Nanobody substitutions against an Escherichia coli tail fiber assembly protein

A helical tyrosine was the most distinctive residue of the site on this tail fiber assembly protein, with all three of the nanobody's CDR loops reaching it. Beside it lay a strand bearing adjacent phenylalanines. All structures and binding effects here were computed, not measured, and may be mistaken.

Target sequence: MQKYIFSADKNAFFPVELKIAYQESGEWPDDGIEIDDTVAAEFMKEAPEGKYRGVIDGMPAWIDIPPPTHEEQIAAAMRNKLLQP

Starting nanobody: QVQLVESGGGLVQAGGSLRLSCAASGSTSSINVVGWYRQAPGKERELVAAIFSRSGKTYYADSVKGRFTISRDNAKNTVYLQMNSLKPEDTAVYYCAAHVPISGYLYWGQGTQVTVSS

Here is the predicted structure of the unmutated complex.
């Protein structure tokens, strides 16, 4: 439906439907690239579990979120495992 | 996540005025621009006006320049569209939309009907 450009510098998508307004304001990204509709749909949706959107080689990509630290795991286990053997 | 609610539409005679409101809630600090669009039956949706959050800069379509004014009340998280000298061809459903560049989404309200009778 809507076409987008992606700015790697901003890690952000900009709809072409707003291009005229963005250009008049001076806020249209200089580094924007046209992206395929399927790429836009994939990387604009809610990130898969355990991932966040980052930038690899100028393109959006899903990147693994580091696992919780030992301290975070212990805190969660204490809340939950007080009721478990 | 951003929710938008439009209000202020109605029936008005040609030459009259209306003021539309677009109230935003949720993660409103992420909004970079709010735009008003309109869509008449059988026509494509068109961007009518836009206002940018940081700069305050505005955009107007040629068909409404000099008649419509977009403004923002940051305390109320509300964007207004003052429509003066209304014409029958301004008849449409008016939608506000907010663009959040980091998510990429253009969030939409449900629309408010504006009918201008001759």
């Amino acid at each position: 439906m809507q076409k987008y450009i992606f700015s790697a510098d901003k890690n952000a998508f900009f709809p072409v439907e707003l291009k005229i307004a963005y250009q008049e304001s001076g806020e249209w990204p200089d580094d924007g690239i046209e992206i395929d509709d399927t790429v836009a749909a994939e990387f604009m949706k809610e990130a898969p579990e355990g991932k966040y959107r980052g930038v690899i080689d100028g393109m959006p990509a899903w990147i693994d979120i580091p696992p919780p630290t030992h301290e975070e795991q212990i805190a969660a286990a204490m809340r939950n495992k007080l009721l478990q053997p | 996540q951003v929710q938008l609610v439009e209000s202020g539409g109605g029936l008005v005679q040609a030459g009259g005025s209306l003021r539309l409101s677009c109230a935003a809630s949720g993660s409103t600090s992420s909004i970079n621009v709010v735009g008003w669009y309109r869509q008449a039956p059988g026509k494509e949706r068109e961007l009518v006006a836009a206002i940018f959050s940081r700069s305050g800069k505005t955009y107007y379509a040629d068909s409404v320049k000099g008649r419509f004014t977009i403004s923002r009340d940051n305390a109320k998280n509300t964007v207004y569209l003052q429509m003066n000298s209304l014409k029958p061809e301004d008849t449409a459903v008016y939608y506000c939309a907010a663009h959040v560049p980091i998510s990429g989404y253009l969030y939409w309200g449900q629309g408010t009907q504006v009918t201008v009778s001759s």

Numbering runs sequentially along each chain, without an antibody scheme. That tyrosine, target Tyr22, met binder Asn32, Val33, Phe52 and His99, while CDR3 hydrogen-bonded to the backbone of target Phe13. Each mutant was compared with the template, meaning the best design up to that point.

Mutant 1. Ala50Leu enlarged a CDR2 residue that only grazed target Ala21. The substitution was predicted to be beneficial, and this mutant became the template. Leu50 lightly touched both Leu18 and Ala21 on the target helix, although binder Tyr59 lost its packing against target Ile20. The longer side chain probably covered this nonpolar patch better.

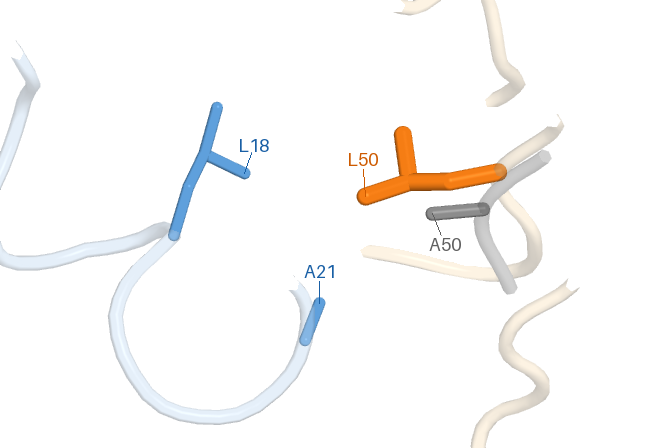
Ala50Leu beside target Leu18 and Ala21, with the old side chain gray, the new one orange and target residues blue. In every panel, a dashed line is a polar contact in that particular model; the text follows the consensus of the predictions, so the two can differ.

Mutant 2. Gly104Ser added a side chain in CDR3, where glycine had brushed target Tyr4, Phe13 and Met44. The mutant was predicted to bind much more weakly and was dropped. It could not be placed reliably on the target. There may have been no room for a side chain, or the loop may have needed glycine's backbone freedom.

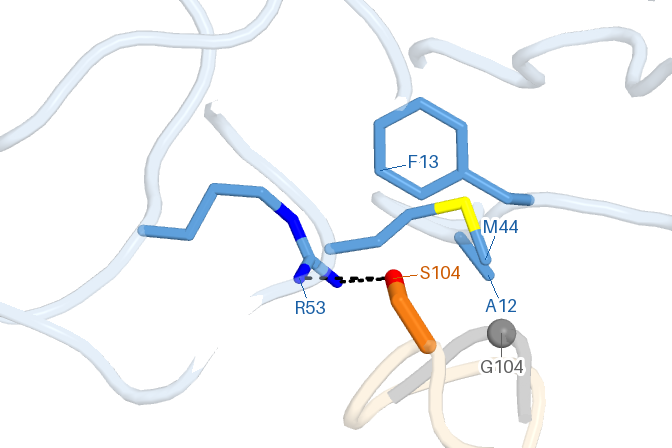
Gly104Ser with target Ala12, Phe13, Met44 and Arg53.

Mutant 3. Tyr105Pro replaced a CDR3 aromatic ring that rested against target Met44. Tighter binding was predicted, and proline was carried forward. Pro105 still lay against Met44, while binder His99 no longer packed against target Leu18. Proline may have stiffened the loop in a useful shape while still offering the methionine a nonpolar surface.

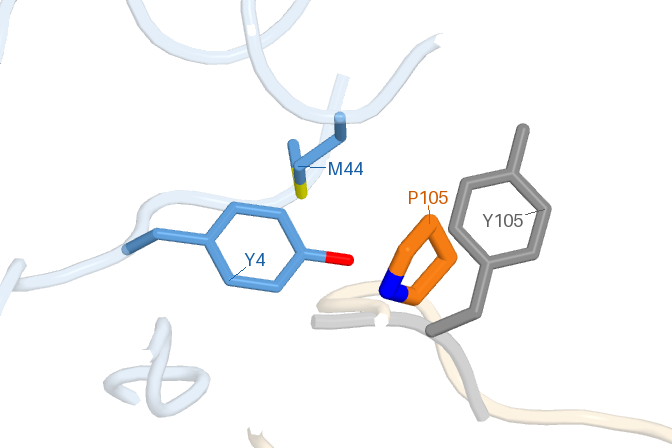
Tyr105Pro with target Tyr4 and Met44.

Mutant 4. Leu106Asn put an amide in place of a CDR3 leucine that lightly contacted target Tyr4, Pro15, Glu17 and Leu18. This was predicted to be strongly deleterious, so leucine stayed. No dependable binding arrangement emerged. Despite its light contacts, leucine probably sheltered a largely nonpolar patch where an amide would lack hydrogen-bond partners.

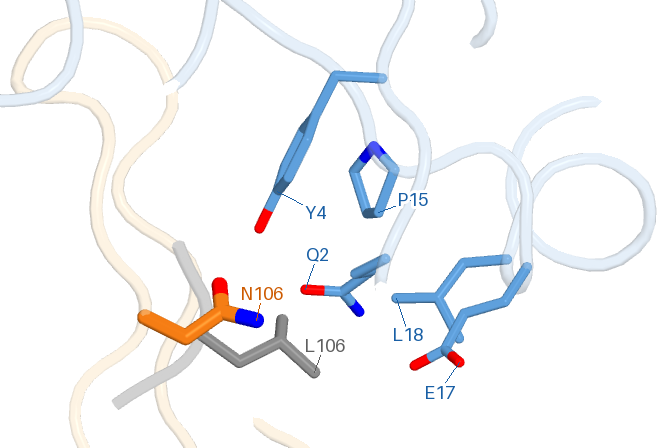
Leu106Asn with target Gln2, Tyr4, Pro15, Glu17 and Leu18.

Mutant 5. Pro101Arg changed the CDR3 residue that lay against target Phe14 and shared a backbone-to-backbone hydrogen bond with target Phe13. Much weaker binding was predicted, and the template kept proline. The mutant's position on the target was uncertain. Proline's ring plausibly both fitted the phenylalanine and held the backbone ready for pairing, which a flexible, charged arginine would do poorly.

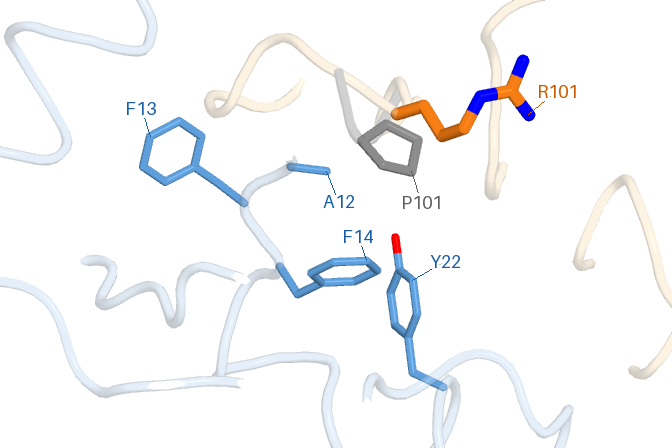
Pro101Arg with target Ala12, Phe13, Phe14 and Tyr22.

Mutant 6. Gly104Ile placed a branched hydrocarbon at the glycine that skirted target Tyr4, Phe13 and Met44. It was predicted to be severely deleterious and was set aside. Again, no trustworthy complex was obtained. With both a small polar and a larger nonpolar residue disfavored, space or backbone geometry seemed a likelier constraint than polarity.

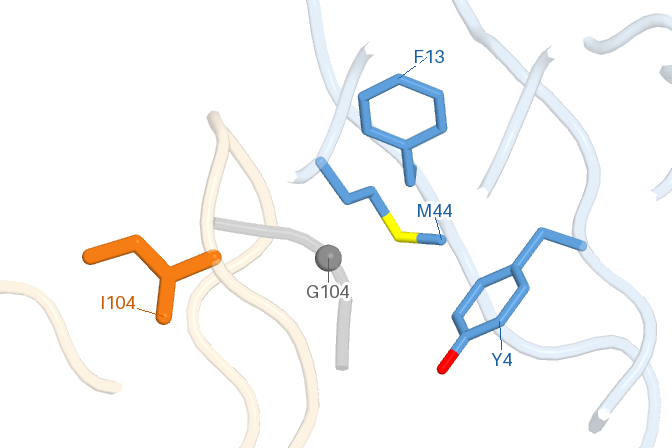
Gly104Ile, laid onto the earlier design's pose, with target Tyr4, Phe13 and Met44.

Mutant 7. Ile102Phe altered a CDR3 residue whose backbone hydrogen-bonded to target Arg53. The predicted effect was neutral, leaving the template unchanged. Phe102 preserved the bond and added packing against Arg53. Aromatic rings often pair well with arginine, but here the backbone interaction, available to either residue, appeared to matter more.

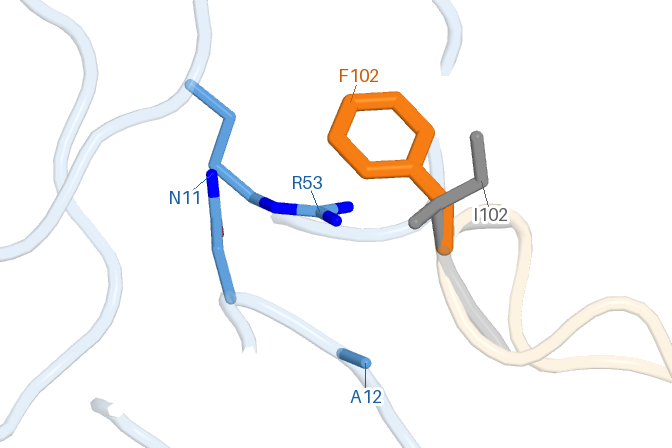
Ile102Phe with target Asn11, Ala12 and Arg53.

Mutant 8. Leu50Ile moved the branch point of the side chain that grazed target Leu18 and Ala21. This mutant was predicted to bind more weakly, and leucine was retained. Ile50 pressed against Ala21 but lost touch with Leu18, while binder Tyr59 regained its packing with target Ile20. Reaching across both helix residues may have been worth more than close contact with Ala21 alone.

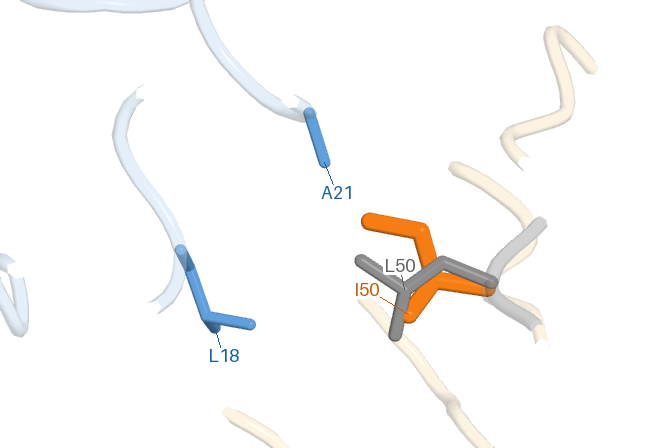
Leu50Ile with target Leu18 and Ala21.

Mutant 9. Phe52Arg exchanged the CDR2 ring lying across target Ala21, Tyr22, Ser25 and Glu27 for a positively charged chain. The prediction was for far weaker binding, so phenylalanine remained. No convincing placement was found. Although Glu27 offered an opposite charge, that apparently could not make up for losing a broad nonpolar face against the helix.

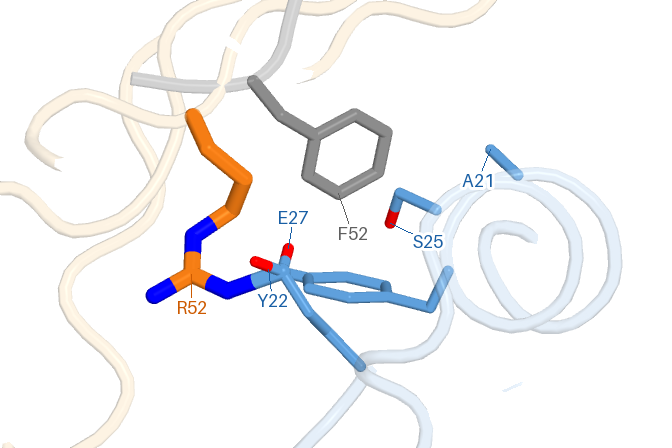
Phe52Arg with target Ala21, Tyr22, Ser25 and Glu27.

Mutant 10. Phe52Leu put a smaller aliphatic residue against the same surface of target Ala21, Tyr22, Ser25 and Glu27. It too was predicted to be strongly deleterious and was discarded. Leu52 kept the other partners but lost Ala21, and binder His99 recovered its packing with target Leu18. Together with the arginine result, this suggested that the ring's size and flatness mattered beyond simple hydrophobicity.

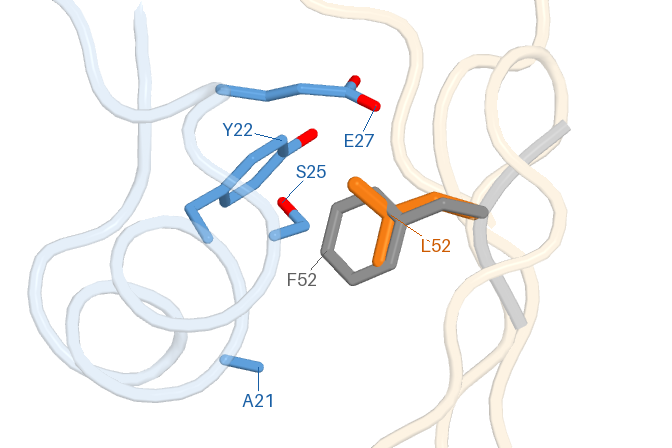
Phe52Leu with target Ala21, Tyr22, Ser25 and Glu27.

Mutant 11. Tyr59Phe removed the hydroxyl from a CDR2 ring that sat against target Ala21 and Glu24. The substitution was predicted to be neutral and was not adopted. Phe59 made the same contacts, implying that the ring supplied the packing and the hydroxyl added little.

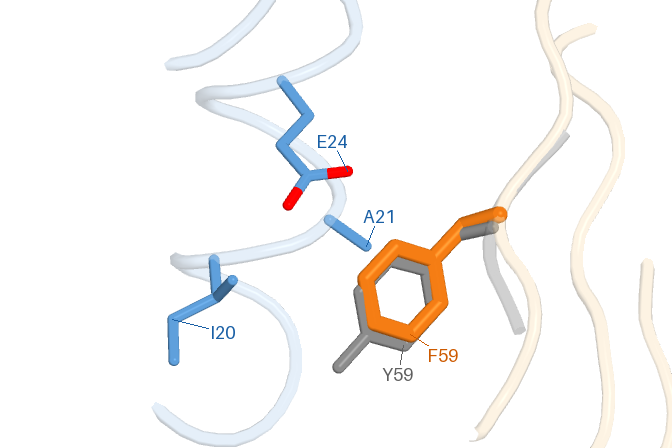
Tyr59Phe with target Ile20, Ala21 and Glu24.

Mutant 12. Ser103Val made a CDR3 residue nonpolar where it had only marginal contact with target Phe13 and Met44. The mutant was predicted to bind more tightly and became the new template. Val103 touched the same residues just as faintly, so the contacts did not explain the gain. Its branched side chain may have steadied the loop.

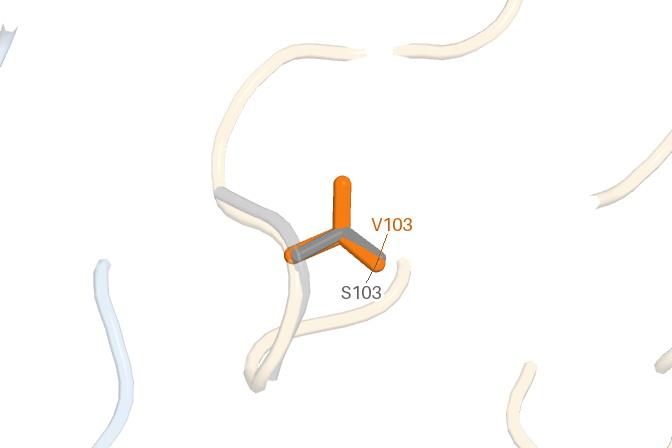
Ser103Val, with no target residue close enough to be drawn.

Mutant 13. Asn32Ile replaced the CDR1 amide that hydrogen-bonded to target Tyr22. It was predicted to be deleterious, and asparagine stayed. Ile32 lay against Tyr22 without that bond, and target Glu27 lost both its packing with binder Phe52 and its hydrogen bond with binder Ser55. The bulky branch probably disturbed these neighboring interactions.

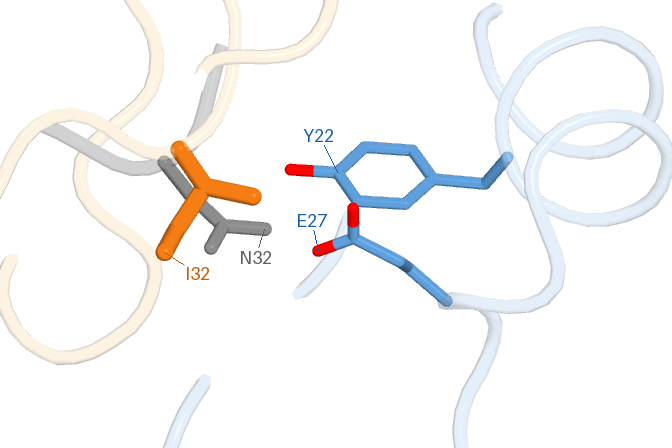
Asn32Ile with target Tyr22 and Glu27.

Mutant 14. Asn32Ala cut the same hydrogen-bond partner of target Tyr22 back to a methyl group. Predicted binding was essentially unchanged, and the template stood. Ala32 made only faint contact with Tyr22, but the interactions around target Glu27 survived. The hydrogen bond thus seemed dispensable, making crowding the likelier cause of isoleucine's penalty.

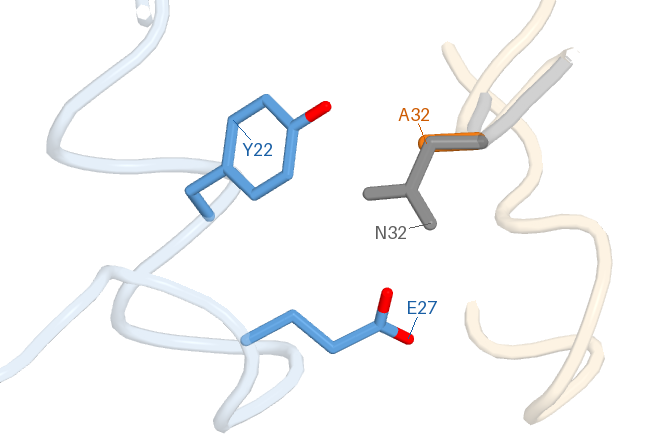
Asn32Ala with target Tyr22 and Glu27.

Mutant 15. Pro105Glu introduced an acid where proline rested on target Met44. Weaker binding was predicted, so proline was kept. Glu105 still contacted Met44, as tyrosine and proline had, so that contact alone did not distinguish them. Lost loop rigidity, or a charge beside the nonpolar methionine, could have been responsible.

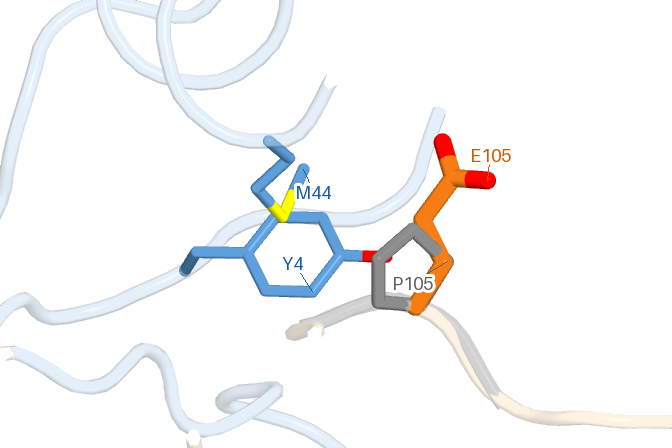
Pro105Glu with target Tyr4 and Met44.

Mutant 16. His99Phe changed the CDR3 residue that hydrogen-bonded to target Tyr22 and the Phe13 backbone while nestling against Phe14, Pro15 and Tyr22. The substitution was predicted to be highly deleterious and was rejected. The mutant had no reliable modelled position. Phenylalanine kept an aromatic ring but lacked histidine's nitrogens, probably leaving polar groups unpaired in a tight space.

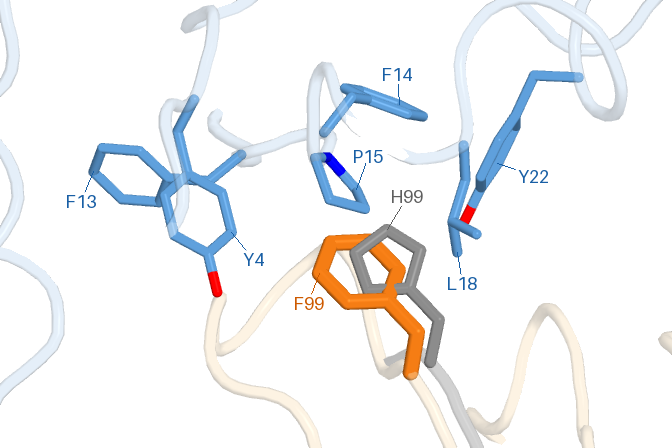
His99Phe with target Tyr4, Phe13, Phe14, Pro15, Leu18 and Tyr22.

The best design was mutant 12, carrying Ala50Leu/Ser103Val/Tyr105Pro. It was predicted to bind much more tightly than the starting nanobody, and its interface was modelled with confidence.

Final nanobody: QVQLVESGGGLVQAGGSLRLSCAASGSTSSINVVGWYRQAPGKERELVALIFSRSGKTYYADSVKGRFTISRDNAKNTVYLQMNSLKPEDTAVYYCAAHVPIVGPLYWGQGTQVTVSS

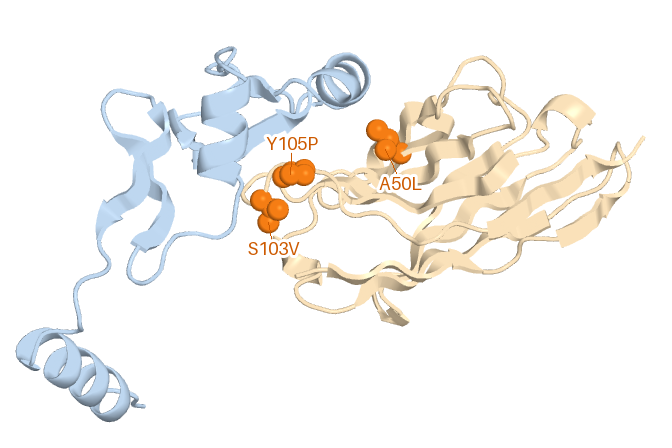
The final complex, with the target pale blue, the binder pale orange and the side chains that differ from the start as orange spheres.

The predictions favored a binder that held target Tyr22 between two rings: histidine at binder position 99, hydrogen-bonding to Tyr22 and the Phe13 backbone, and phenylalanine at 52, covering the helix. They also favored proline at 101 against target Phe14, glycine at 104, and leucine at 106 near target Pro15 and Leu18. Every substitution tried at these positions carried a large predicted penalty.

Around this core, the predicted preferences were for leucine at binder position 50, valine at 103, and proline at 105 beside target Met44. Position 59 accepted tyrosine or phenylalanine, 102 isoleucine or phenylalanine, and 32 asparagine or alanine. Other modelled contacts went untested, including binder Tyr37 with target Glu17, binder Leu47 with target Leu18, and binder Lys57 with target Ser25. The predictions argued against charge at binder positions 52, 101 and 105, an amide at 106, isoleucine at 32 or 50, and adding a side chain at 104.